User: The target is a protein-tyrosine-phosphatase from Betaproteobacteria.

Target sequence: MEKGKELKVCVVCTGNICRSPTGEAVLNKKAKQRGLQTLFSSSSAGTHAYHVGEMADTRSISAAENRGYDMTSIRAQKISETDFENFDIFLAMDFEHLKTLNKIKPASSSAEVLLFLEFSQKFSRQGVPDPYYGATDGFTTVLDMIEEGADTFLDQMYPARASM

Starting nanobody, numbered sequentially rather than by an antibody scheme: QVQLVESGGGLVQAGGSLRLSCAASGSTSSIFRMGWYRQAPGKERELVAAINLIIGYTYYADSVKGRFTISRDNAKNTVYLQMNSLKPEDTAVYYCAAKTRRGADTYWGQGTQVTVSS

The predicted pose of the binder on its target:
């Protein structure tokens, strides 16, 4: 297999307490399950500082734990200019985050900005909706979308040997 | 909206080499991965080699590792497959493929025949 340096990915939403920490935890676990620990890592950040230093939202933590993902060590942080030097890909949870990342990315940065669901056919051209103000089942729906996005992203970046 | 044109196929003796080229044109800015598939008579098409244009990650099928090398030019619109130490089982039609963002749509070239004689 394969040549390549470690791919460093930053998952981005607004506050870094619901969607993006879930994306971080799911991506890291799915990458580990695929044997990609030395080739891939992800972190997460928010576009705003509202929750810097806080744990993820307990509803997101609970939904993730029910499926075997551990988010308890993740603390909210705000994206910084140096992140565009440190990460290779930013995964925007929705189109507002995509627009914001493209606006703030320095001209000197070679980092790519993609939607989290960029490669999903099931959720083609969709963002991951914000569950924060919704009912509890919104966190399960968001987790379903995040699992699909993580699987399709890793499949496209690290294709398995297979026939079509 | 992506067109792919392969070249470089042909007849070669076992142990020899060939270099395939694939030029992409049209709406190429959305391409994130390019690669080579092959299909031998009576077999399913298989992925041989791929290169991710965002991160430079390369993939090779086990059957070609160490013998084939995928590369691209600096313009990112052309990829090459250097095929060394060719074996008769490498005989197939080789297809260039490009995957684009937004649902990972796949575009295919017309194919180029590679025949390795013993």
């Amino acid at each position: 297999m394969e040549k390549g340096k470690e791919l460093k990915v930053c998952v981005v939403c607004t506050g870094n307490i619901c969607r993006s920490p879930t994306g971080e935890a799911v991506l890291n676990k799915k990458a580990k399950q695929r044997g990609l620990q030395t080739l891939f890592s992800s972190s997460s950040a928010g576009t705003h500082a509202y929750h810097v230093g806080e744990m993820a939202d307990t509803r997101s933590i609970s939904a993730a734990e029910n499926r075997g993902y551990d988010m308890t060590s993740i603390r909210a942080q705000k994206i910084s200019e140096t992140d565009f030097e440190n990460f290779d890909i930013f995964l925007a949870m929705d189109f507002e985050h995509l627009k914001t990342l493209n606006k703030i990315k320095p001209a000197s940065s070679s980092a790519e900005v993609l939607l989290f669901l960029e490669f999903s056919q099931k959720f083609s051209r969709q963002g991951v909706p914000d569950p924060y103000y919704g009912a509890t089942d919104g966190f399960t729906t968001v987790l379903d979308m995040i699992e699909e996005g993580a699987d399709t992203f890793l499949d496209q970046m690290y294709p398995a040997r297979a026939s079509m | 909206q992506v067109q792919l044109v392969e070249s470089g196929g042909g007849l070669v003796q076992a142990g020899g080499s060939l270099r395939l080229s694939c030029a992409a044109s049209g709406s190429t800015s959305s391409i994130f991965r390019m690669g080579w598939y092959r299909q031998a008579p009576g077999k399913e098409r298989e992925l041989v080699a791929a290169i991710n244009l965002i991160i430079g990650y390369t993939y090779y099928a086990d059957s070609v590792k160490g013998r084939f090398t995928i590369s691209r030019d600096n313009a990112k619109n052309t990829v090459y497959l250097q095929m060394n130490s060719l074996k008769p089982e490498d005989t197939a039609v080789y297809y260039c493929a490009a995957k684009t963002r937004r649902g990972a749509d796949t575009y295919w070239g017309q194919g180029t025949q590679v025949t390795v004689s013993s």

Expert: All structures and binding outcomes here are computed predictions, not measurements.

User: The first variant puts glycine in place of the binder's Ala98, a CDR3 residue with no lasting target contact. Keep or toss, binding-wise?

Expert: Toss; predicted binding worsens. No reliable pose emerges, so contacts cannot explain it. Glycine may make the base of the loop too flexible.

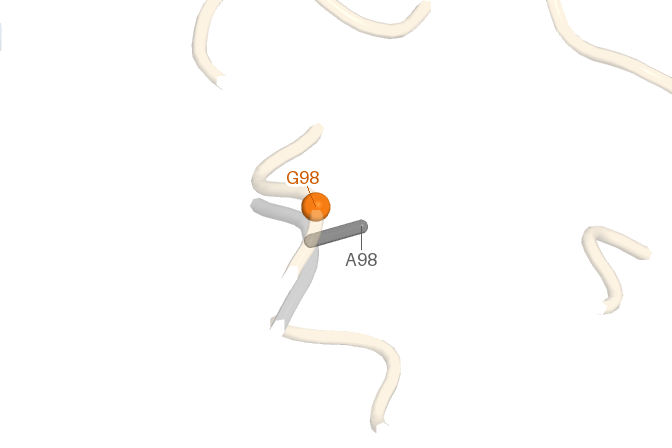
Glycine (new, orange) in place of Ala98 (old, gray), with no target residue, otherwise blue, near enough to draw. The close-ups each come from a single predicted structure, whose polar contacts are dashed; only those that persist from model to model count as bonds in the text.

User: Quick sanity check on leucine in place of Ala104, which rests against target Gln156 from CDR3: gain, loss, or wash?

Expert: A predicted gain, so this becomes the parent for further mutations. Leucine reaches both Gln121 and Gln156 on the target, plausibly filling space that alanine leaves open. The pose also shifts: binder Arg33 and Tyr37 pick up the target's last residue, Met164, while binder Arg101 loses its salt bridge to target Glu112.

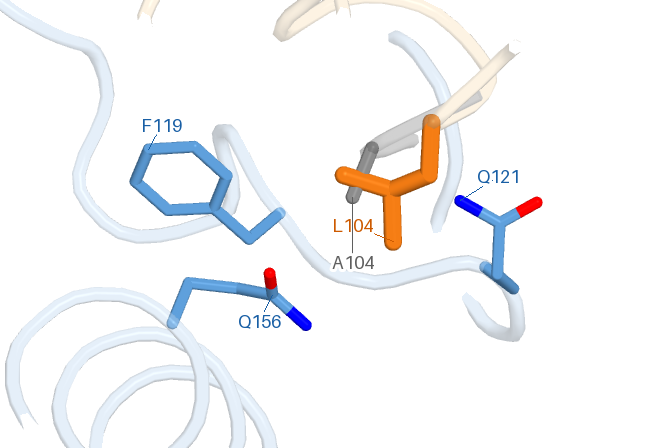
Leucine in place of Ala104, beside target Phe119, Gln121 and Gln156.

User: In CDR1, Arg33 hydrogen-bonds to the side chain and backbone of target Gln156 and lies against Met164. In the computational model, does isoleucine in place of Arg33 tighten or loosen the complex?

Expert: It loosens the modelled complex greatly, leaving no dependable pose, so arginine stays. Isoleucine's side chain cannot make those hydrogen bonds, which this parent seems to need.

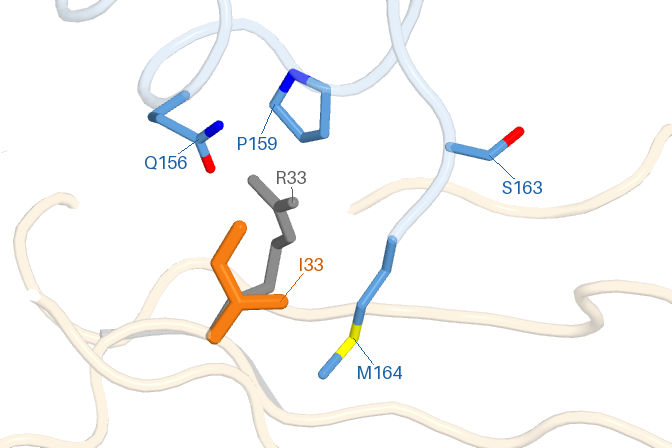
Isoleucine in place of Arg33, with target Gln156, Pro159, Ser163 and Met164.

User: What is the expected binding outcome of lysine in place of Tyr59, a CDR2 residue that touches target Ala162?

Expert: Probably diminished binding, so the parent stands. The variant has no convincing placement on the target. In these surroundings, a flexible lysine may not make up for the ring's packing.

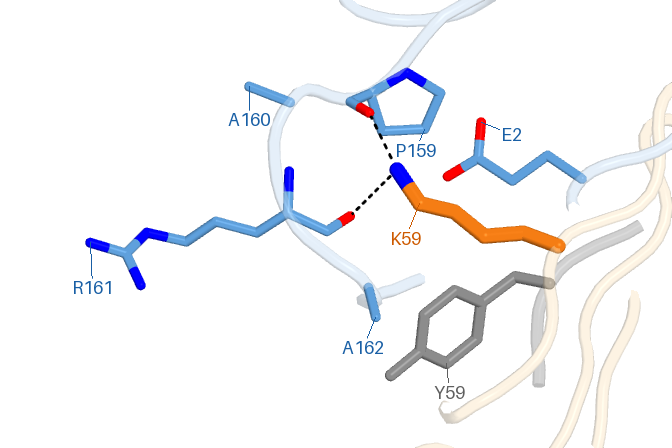
Lysine in place of Tyr59, near target Glu2 and Pro159 through Ala162.

User: Does glycine in place of Arg33, the partner of target Gln156 and Met164, undermine what the parent already does well?

Expert: Yes, it severely undermines predicted binding and is dropped. No clear pose forms. As with isoleucine, the likely cost is losing arginine's contacts with nothing else in this parent to compensate.

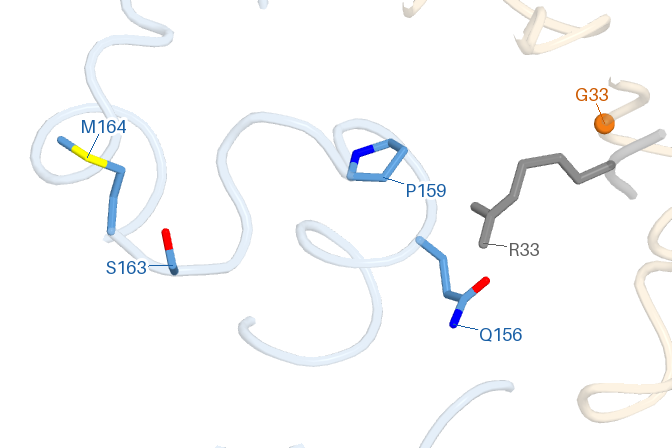
Glycine in place of Arg33, with target Gln156, Pro159 and Met164.

User: Now take valine in place of both Phe32 and Arg33, asparagine in place of Tyr57, and serine in place of Tyr59. On the target, Phe32 touches Phe119 and Gln156, Arg33 holds Gln156 and Met164, Tyr57 meets Met1, Tyr158 and the Lys5 backbone, and Tyr59 touches Ala162. Keep or toss?

Expert: Toss; predicted binding worsens sharply, with no trustworthy pose. Shrinking these CDR1 and CDR2 side chains together probably strips away too much surface, though no single mutation can be blamed.

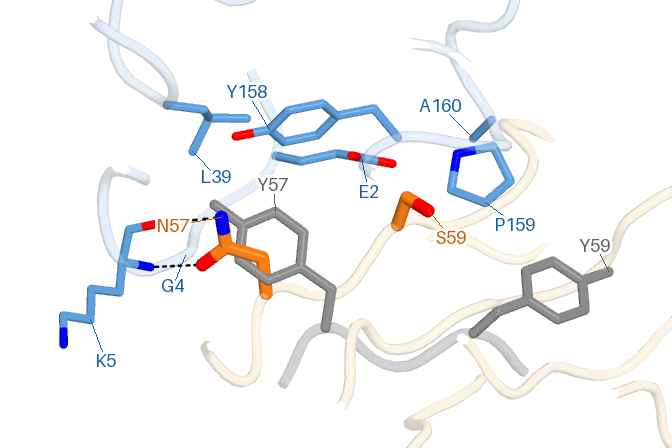
Asparagine in place of Tyr57 and serine in place of Tyr59, near target Lys5, Tyr158 and Pro159.

User: Consider just glutamine in place of Phe32, the CDR1 ring against target Phe119 and Gln156. Gain, loss, or wash?

Expert: A large predicted loss, so phenylalanine stays. The complex has no settled arrangement. A polar amide is presumably a poor substitute for a hydrophobic ring beside the target's Phe119.

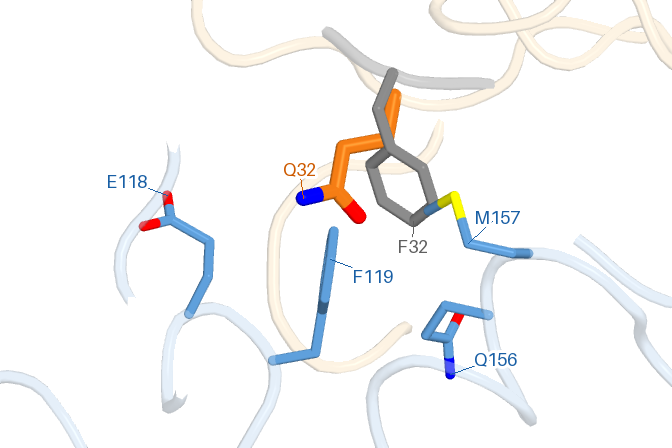
Glutamine in place of Phe32, overlaid on the parent's pose near target Phe119 and Gln156.

User: Another variant has alanine in place of Met34, leucine in place of Ile54, lysine in place of Tyr59, and asparagine in place of Gly103. Met34 in CDR1 grazes target Met164, and Gly103 in CDR3 grazes Gln121. In CDR2, Ile54 touches target Ile89 and Glu112, and Tyr59 touches Ala162. Does the modelled complex tighten or loosen?

Expert: It tightens in the model, and all four mutations pass into the parent. Lys59 hydrogen-bonds to the backbone of target Ala160 and Ser163 and lies against Met164. Leu54 keeps the Glu112 contact, while Ala34 and Asn103 remain marginal. Lysine's amino group suits the exposed backbone carbonyls of the target's tail, but lysine alone is unfavorable in the earlier variant, so any benefit seems to depend on its companions.

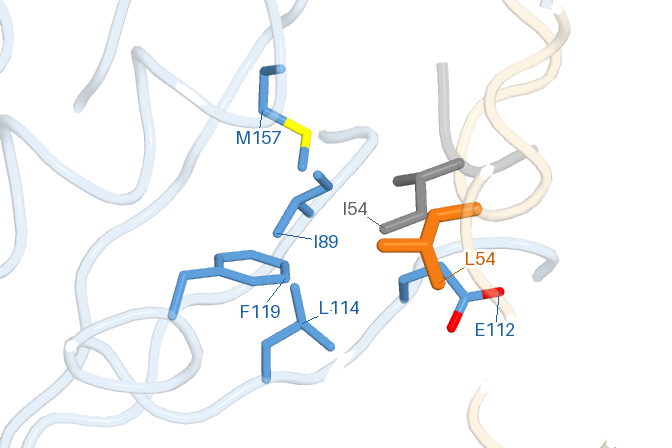
Leucine in place of Ile54, near target Ile89, Glu112 and Leu114.

User: Tyr57 in CDR2 now touches target Met1 and Lys5 and hydrogen-bonds to the backbone of Lys5 and Leu7. What is the expected outcome of arginine in place of Tyr57?

Expert: Probably improved binding, making this the new parent. Arginine trades those contacts for a hydrogen bond to the backbone of target Met157 and packing against Tyr158. Its long, hydrogen-donating side chain may help secure the start of the tail.

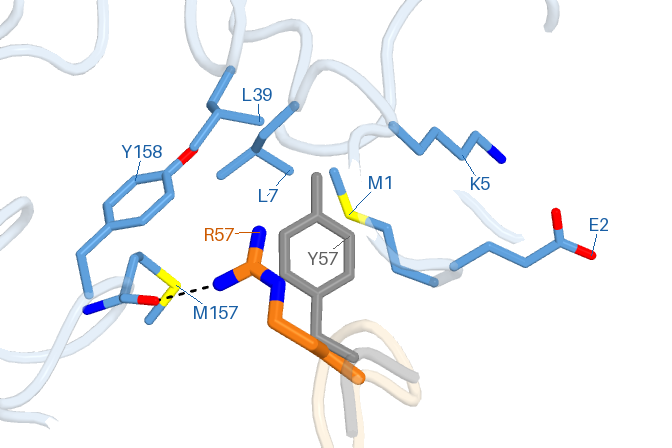
Arginine in place of Tyr57, with target Lys5, Leu7, Met157 and Tyr158.

User: Lys59 holds the target backbone at Ala160 and Ser163 and touches Met164. Does valine in place of Lys59 undermine the parent?

Expert: Yes, predicted binding falls steeply, so lysine stays. Valine makes no persistent target contact, and binder Leu47 and Ala50 lose their packing against Met164. It is probably too short to reach the tail, and its side chain cannot donate hydrogen bonds.

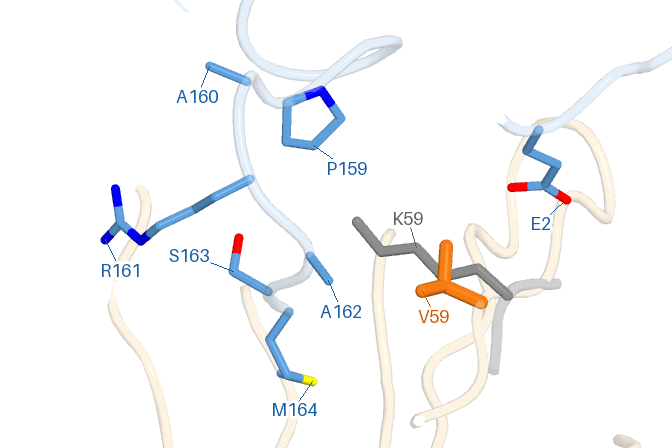
Valine in place of Lys59, alongside target Pro159 through Met164.

User: Next come isoleucine in place of Thr28, methionine in place of Arg33, isoleucine in place of Leu54, and tyrosine in place of Lys59. Thr28 has no regular target partner, Arg33 engages Gln156, Pro159 and Met164, Leu54 touches Glu112, and Lys59 holds the tail. Keep or toss?

Expert: Toss; computed binding is much worse. Met33 keeps only Met164, Ile54 adds target Ile89, and Ile28 stays out of contact. Tyr59 bonds to the backbone of target Met157 and touches Pro159 and Ala162. Losing lysine's bonds farther along the tail may matter, but the effects cannot be separated here.

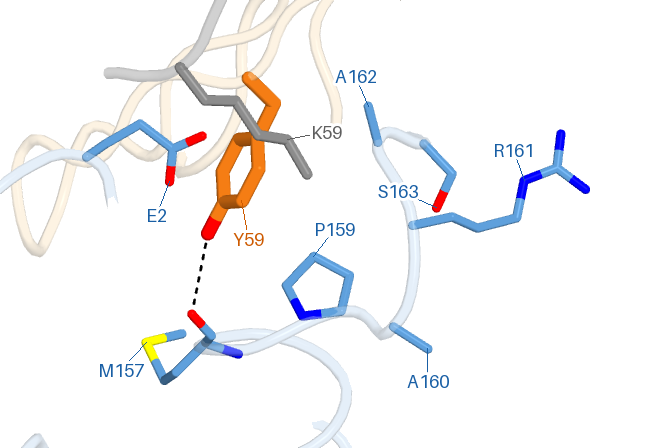
Tyrosine in place of Lys59, with target Met157, Pro159, Ala160 and Ala162.

User: Take isoleucine in place of Ala34, leucine in place of Gly56, valine in place of Leu104, and aspartate in place of Thr106. Ala34 and CDR3's Thr106 brush target Met164, Gly56 in CDR2 has no stable contact, and Leu104 spans Gln121 and Gln156. Gain, loss, or wash?

Expert: A heavy predicted loss, with no credible pose, and none is kept. Shorter reach at position 104, crowding, or negative charge near the target's terminus could each contribute.

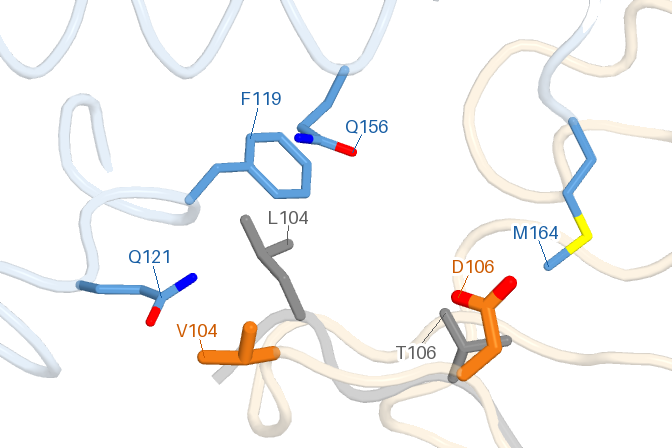
Valine in place of Leu104 and aspartate in place of Thr106, overlaid on the parent's pose near target Gln121, Gln156 and Met164.

User: What about methionine in place of Arg33, isoleucine in place of Leu54, tyrosine in place of Lys59, and glycine in place of Asn103? Arg33 and Lys59 hold target Gln156 and the tail between them, Leu54 meets Glu112, and Asn103 skims Gln121. Tighter or looser?

Expert: Much looser in the model, so the parent stands. Met33 touches target Pro159 and Met164, Ile54 adds Ile89, and Gly103's backbone bonds to Gln121. Tyr59 again bonds to Met157 instead of Ala160 and Ser163. These contacts apparently fail to offset what the combination removes.

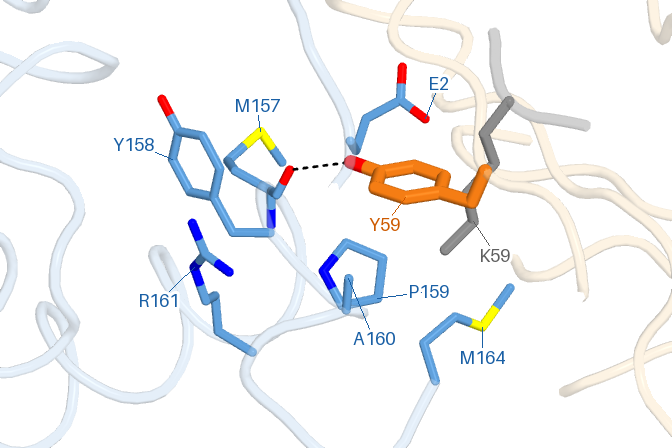
Tyrosine in place of Lys59, near target Glu2, Met157 and Pro159.

User: What is the expected outcome of only isoleucine in place of Thr28, a CDR1 residue with no consistent target contact?

Expert: Probably greatly diminished binding, so threonine stays. Isoleucine has no consistent partner either, and the contacts do not explain the result.

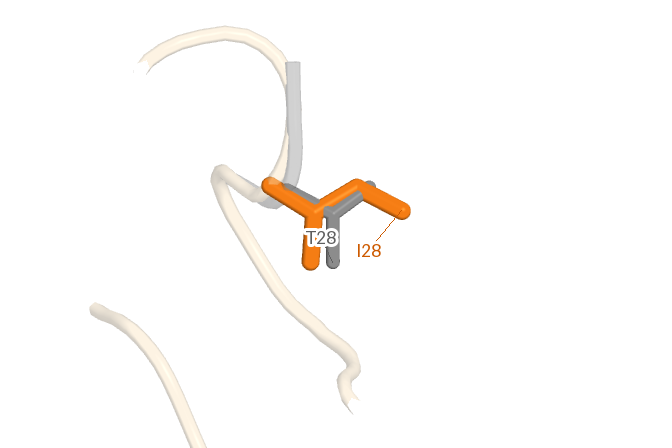
Isoleucine in place of Thr28, with the parent overlaid on the variant's pose and no target residue near enough to draw.

User: In the current parent, Arg33 hydrogen-bonds to target Gln156 and the Met164 backbone and rests on Pro159 and Met164. Does isoleucine in place of Arg33 undermine what this parent does well?

Expert: No, it builds on it: predicted binding improves, and the mutation is kept. Ile33 nestles against Met164, a good hydrophobic match. Binder Lys99 now hydrogen-bonds to Gln156, while binder Arg101 and Leu104 gain target Leu114 and Phe119, respectively. The same mutation is strongly unfavorable in the earlier parent. Perhaps, with Arg57 and Lys59 securing the tail, hydrogen bonds from position 33 become dispensable.

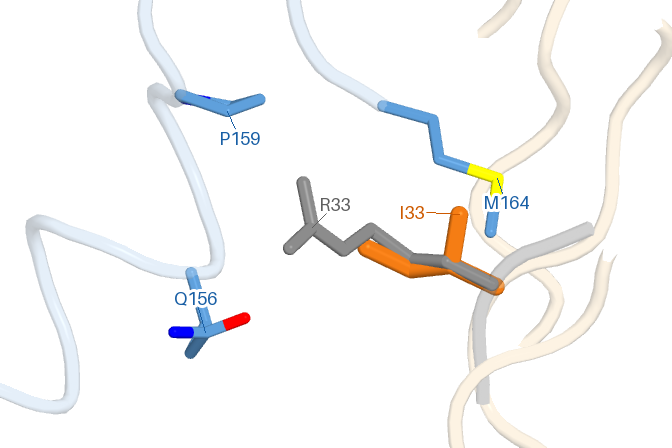
Isoleucine in place of Arg33, beside target Gln156, Pro159 and Met164.

User: Now consider arginine in place of Phe32, valine in place of Ile33, and tryptophan in place of both Ala34 and Arg102. Phe32 meets target Phe119 and Gln156, Ile33 touches Met164, Ala34 grazes it, and Arg102 in CDR3 lies against the similarly charged Arg125. Keep or toss?

Expert: Toss; predicted binding is far weaker, with no well-defined pose. Any relief of charge repulsion may be outweighed by losing the Phe32 ring or crowding position 34, though neither is isolated here.

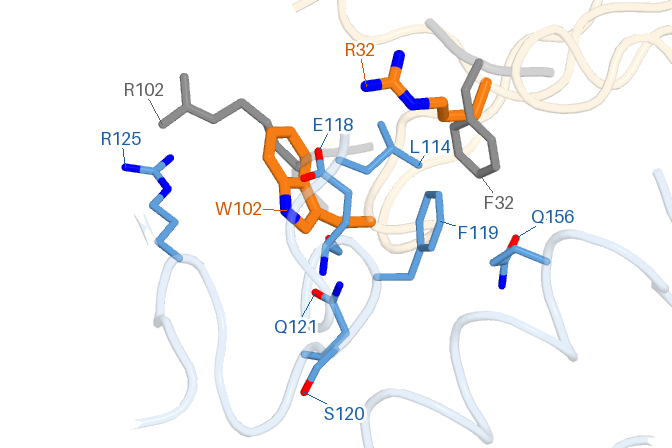
Tryptophan in place of Arg102 and arginine in place of Phe32, overlaid on the parent's pose near target Phe119, Arg125 and Gln156.

User: Quick check on serine in place of Gly35, a CDR1 residue in faint contact with target Met164: gain, loss, or wash?

Expert: A large predicted loss, so glycine stays. Serine finds no steady partner, and binder Ile33 and Tyr37 lose their packing against Met164, although Lys59 regains it. Even a small side chain may intrude on the methionine's space.

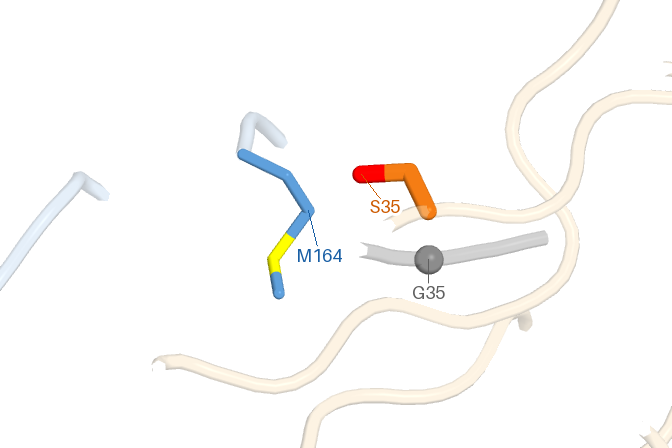
Serine in place of Gly35, with target Met164.

User: Which design comes out best overall?

Expert: The one carrying Ile33, Ala34, Leu54, Arg57, Lys59, Asn103 and Leu104. It is predicted to bind far better than the starting nanobody, with a confidently modelled interface.

Its sequence: QVQLVESGGGLVQAGGSLRLSCAASGSTSSIFIAGWYRQAPGKERELVAAINLLIGRTKYADSVKGRFTISRDNAKNTVYLQMNSLKPEDTAVYYCAAKTRRNLDTYWGQGTQVTVSS

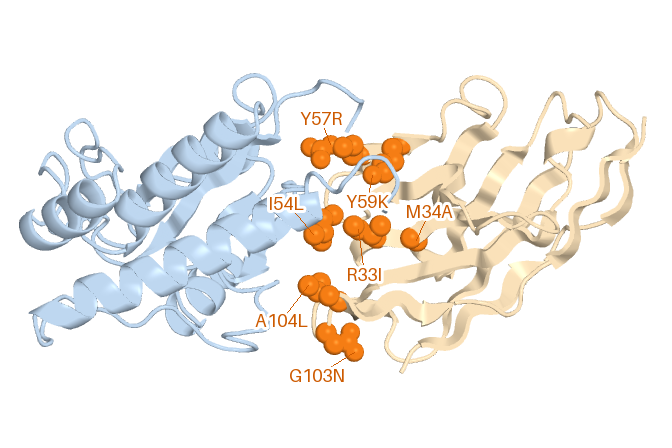
The final complex, with the target pale blue, the binder pale orange, and side chains that differ from the start as orange spheres.

User: What does this target want from a binder?

Expert: The predictions favor a firm hold on the tail that ends this target sequence. Binder Ile33, Tyr37, Leu47, Ala50 and Ala97 form a largely hydrophobic cradle for Met164, with Gly35 apparently leaving room. Long hydrogen-bond donors, Arg57 and Lys59, engage the target backbone, and binder Asp62 forms a salt bridge with target Arg161.

Beside the tail, they favor aromatic Phe32 and hydrophobic Leu104 against target Phe119 and Gln156. Binder Lys99 also bonds to Gln156, and Arg101 pairs with target Glu118.

They disfavor polar replacements for Phe32, serine at 35 and valine at 59, as well as isoleucine at 28 and glycine at 98, outside the contact surface. Preferences at 33 and 59 depend on context: isoleucine and lysine are favored there only alongside other mutations.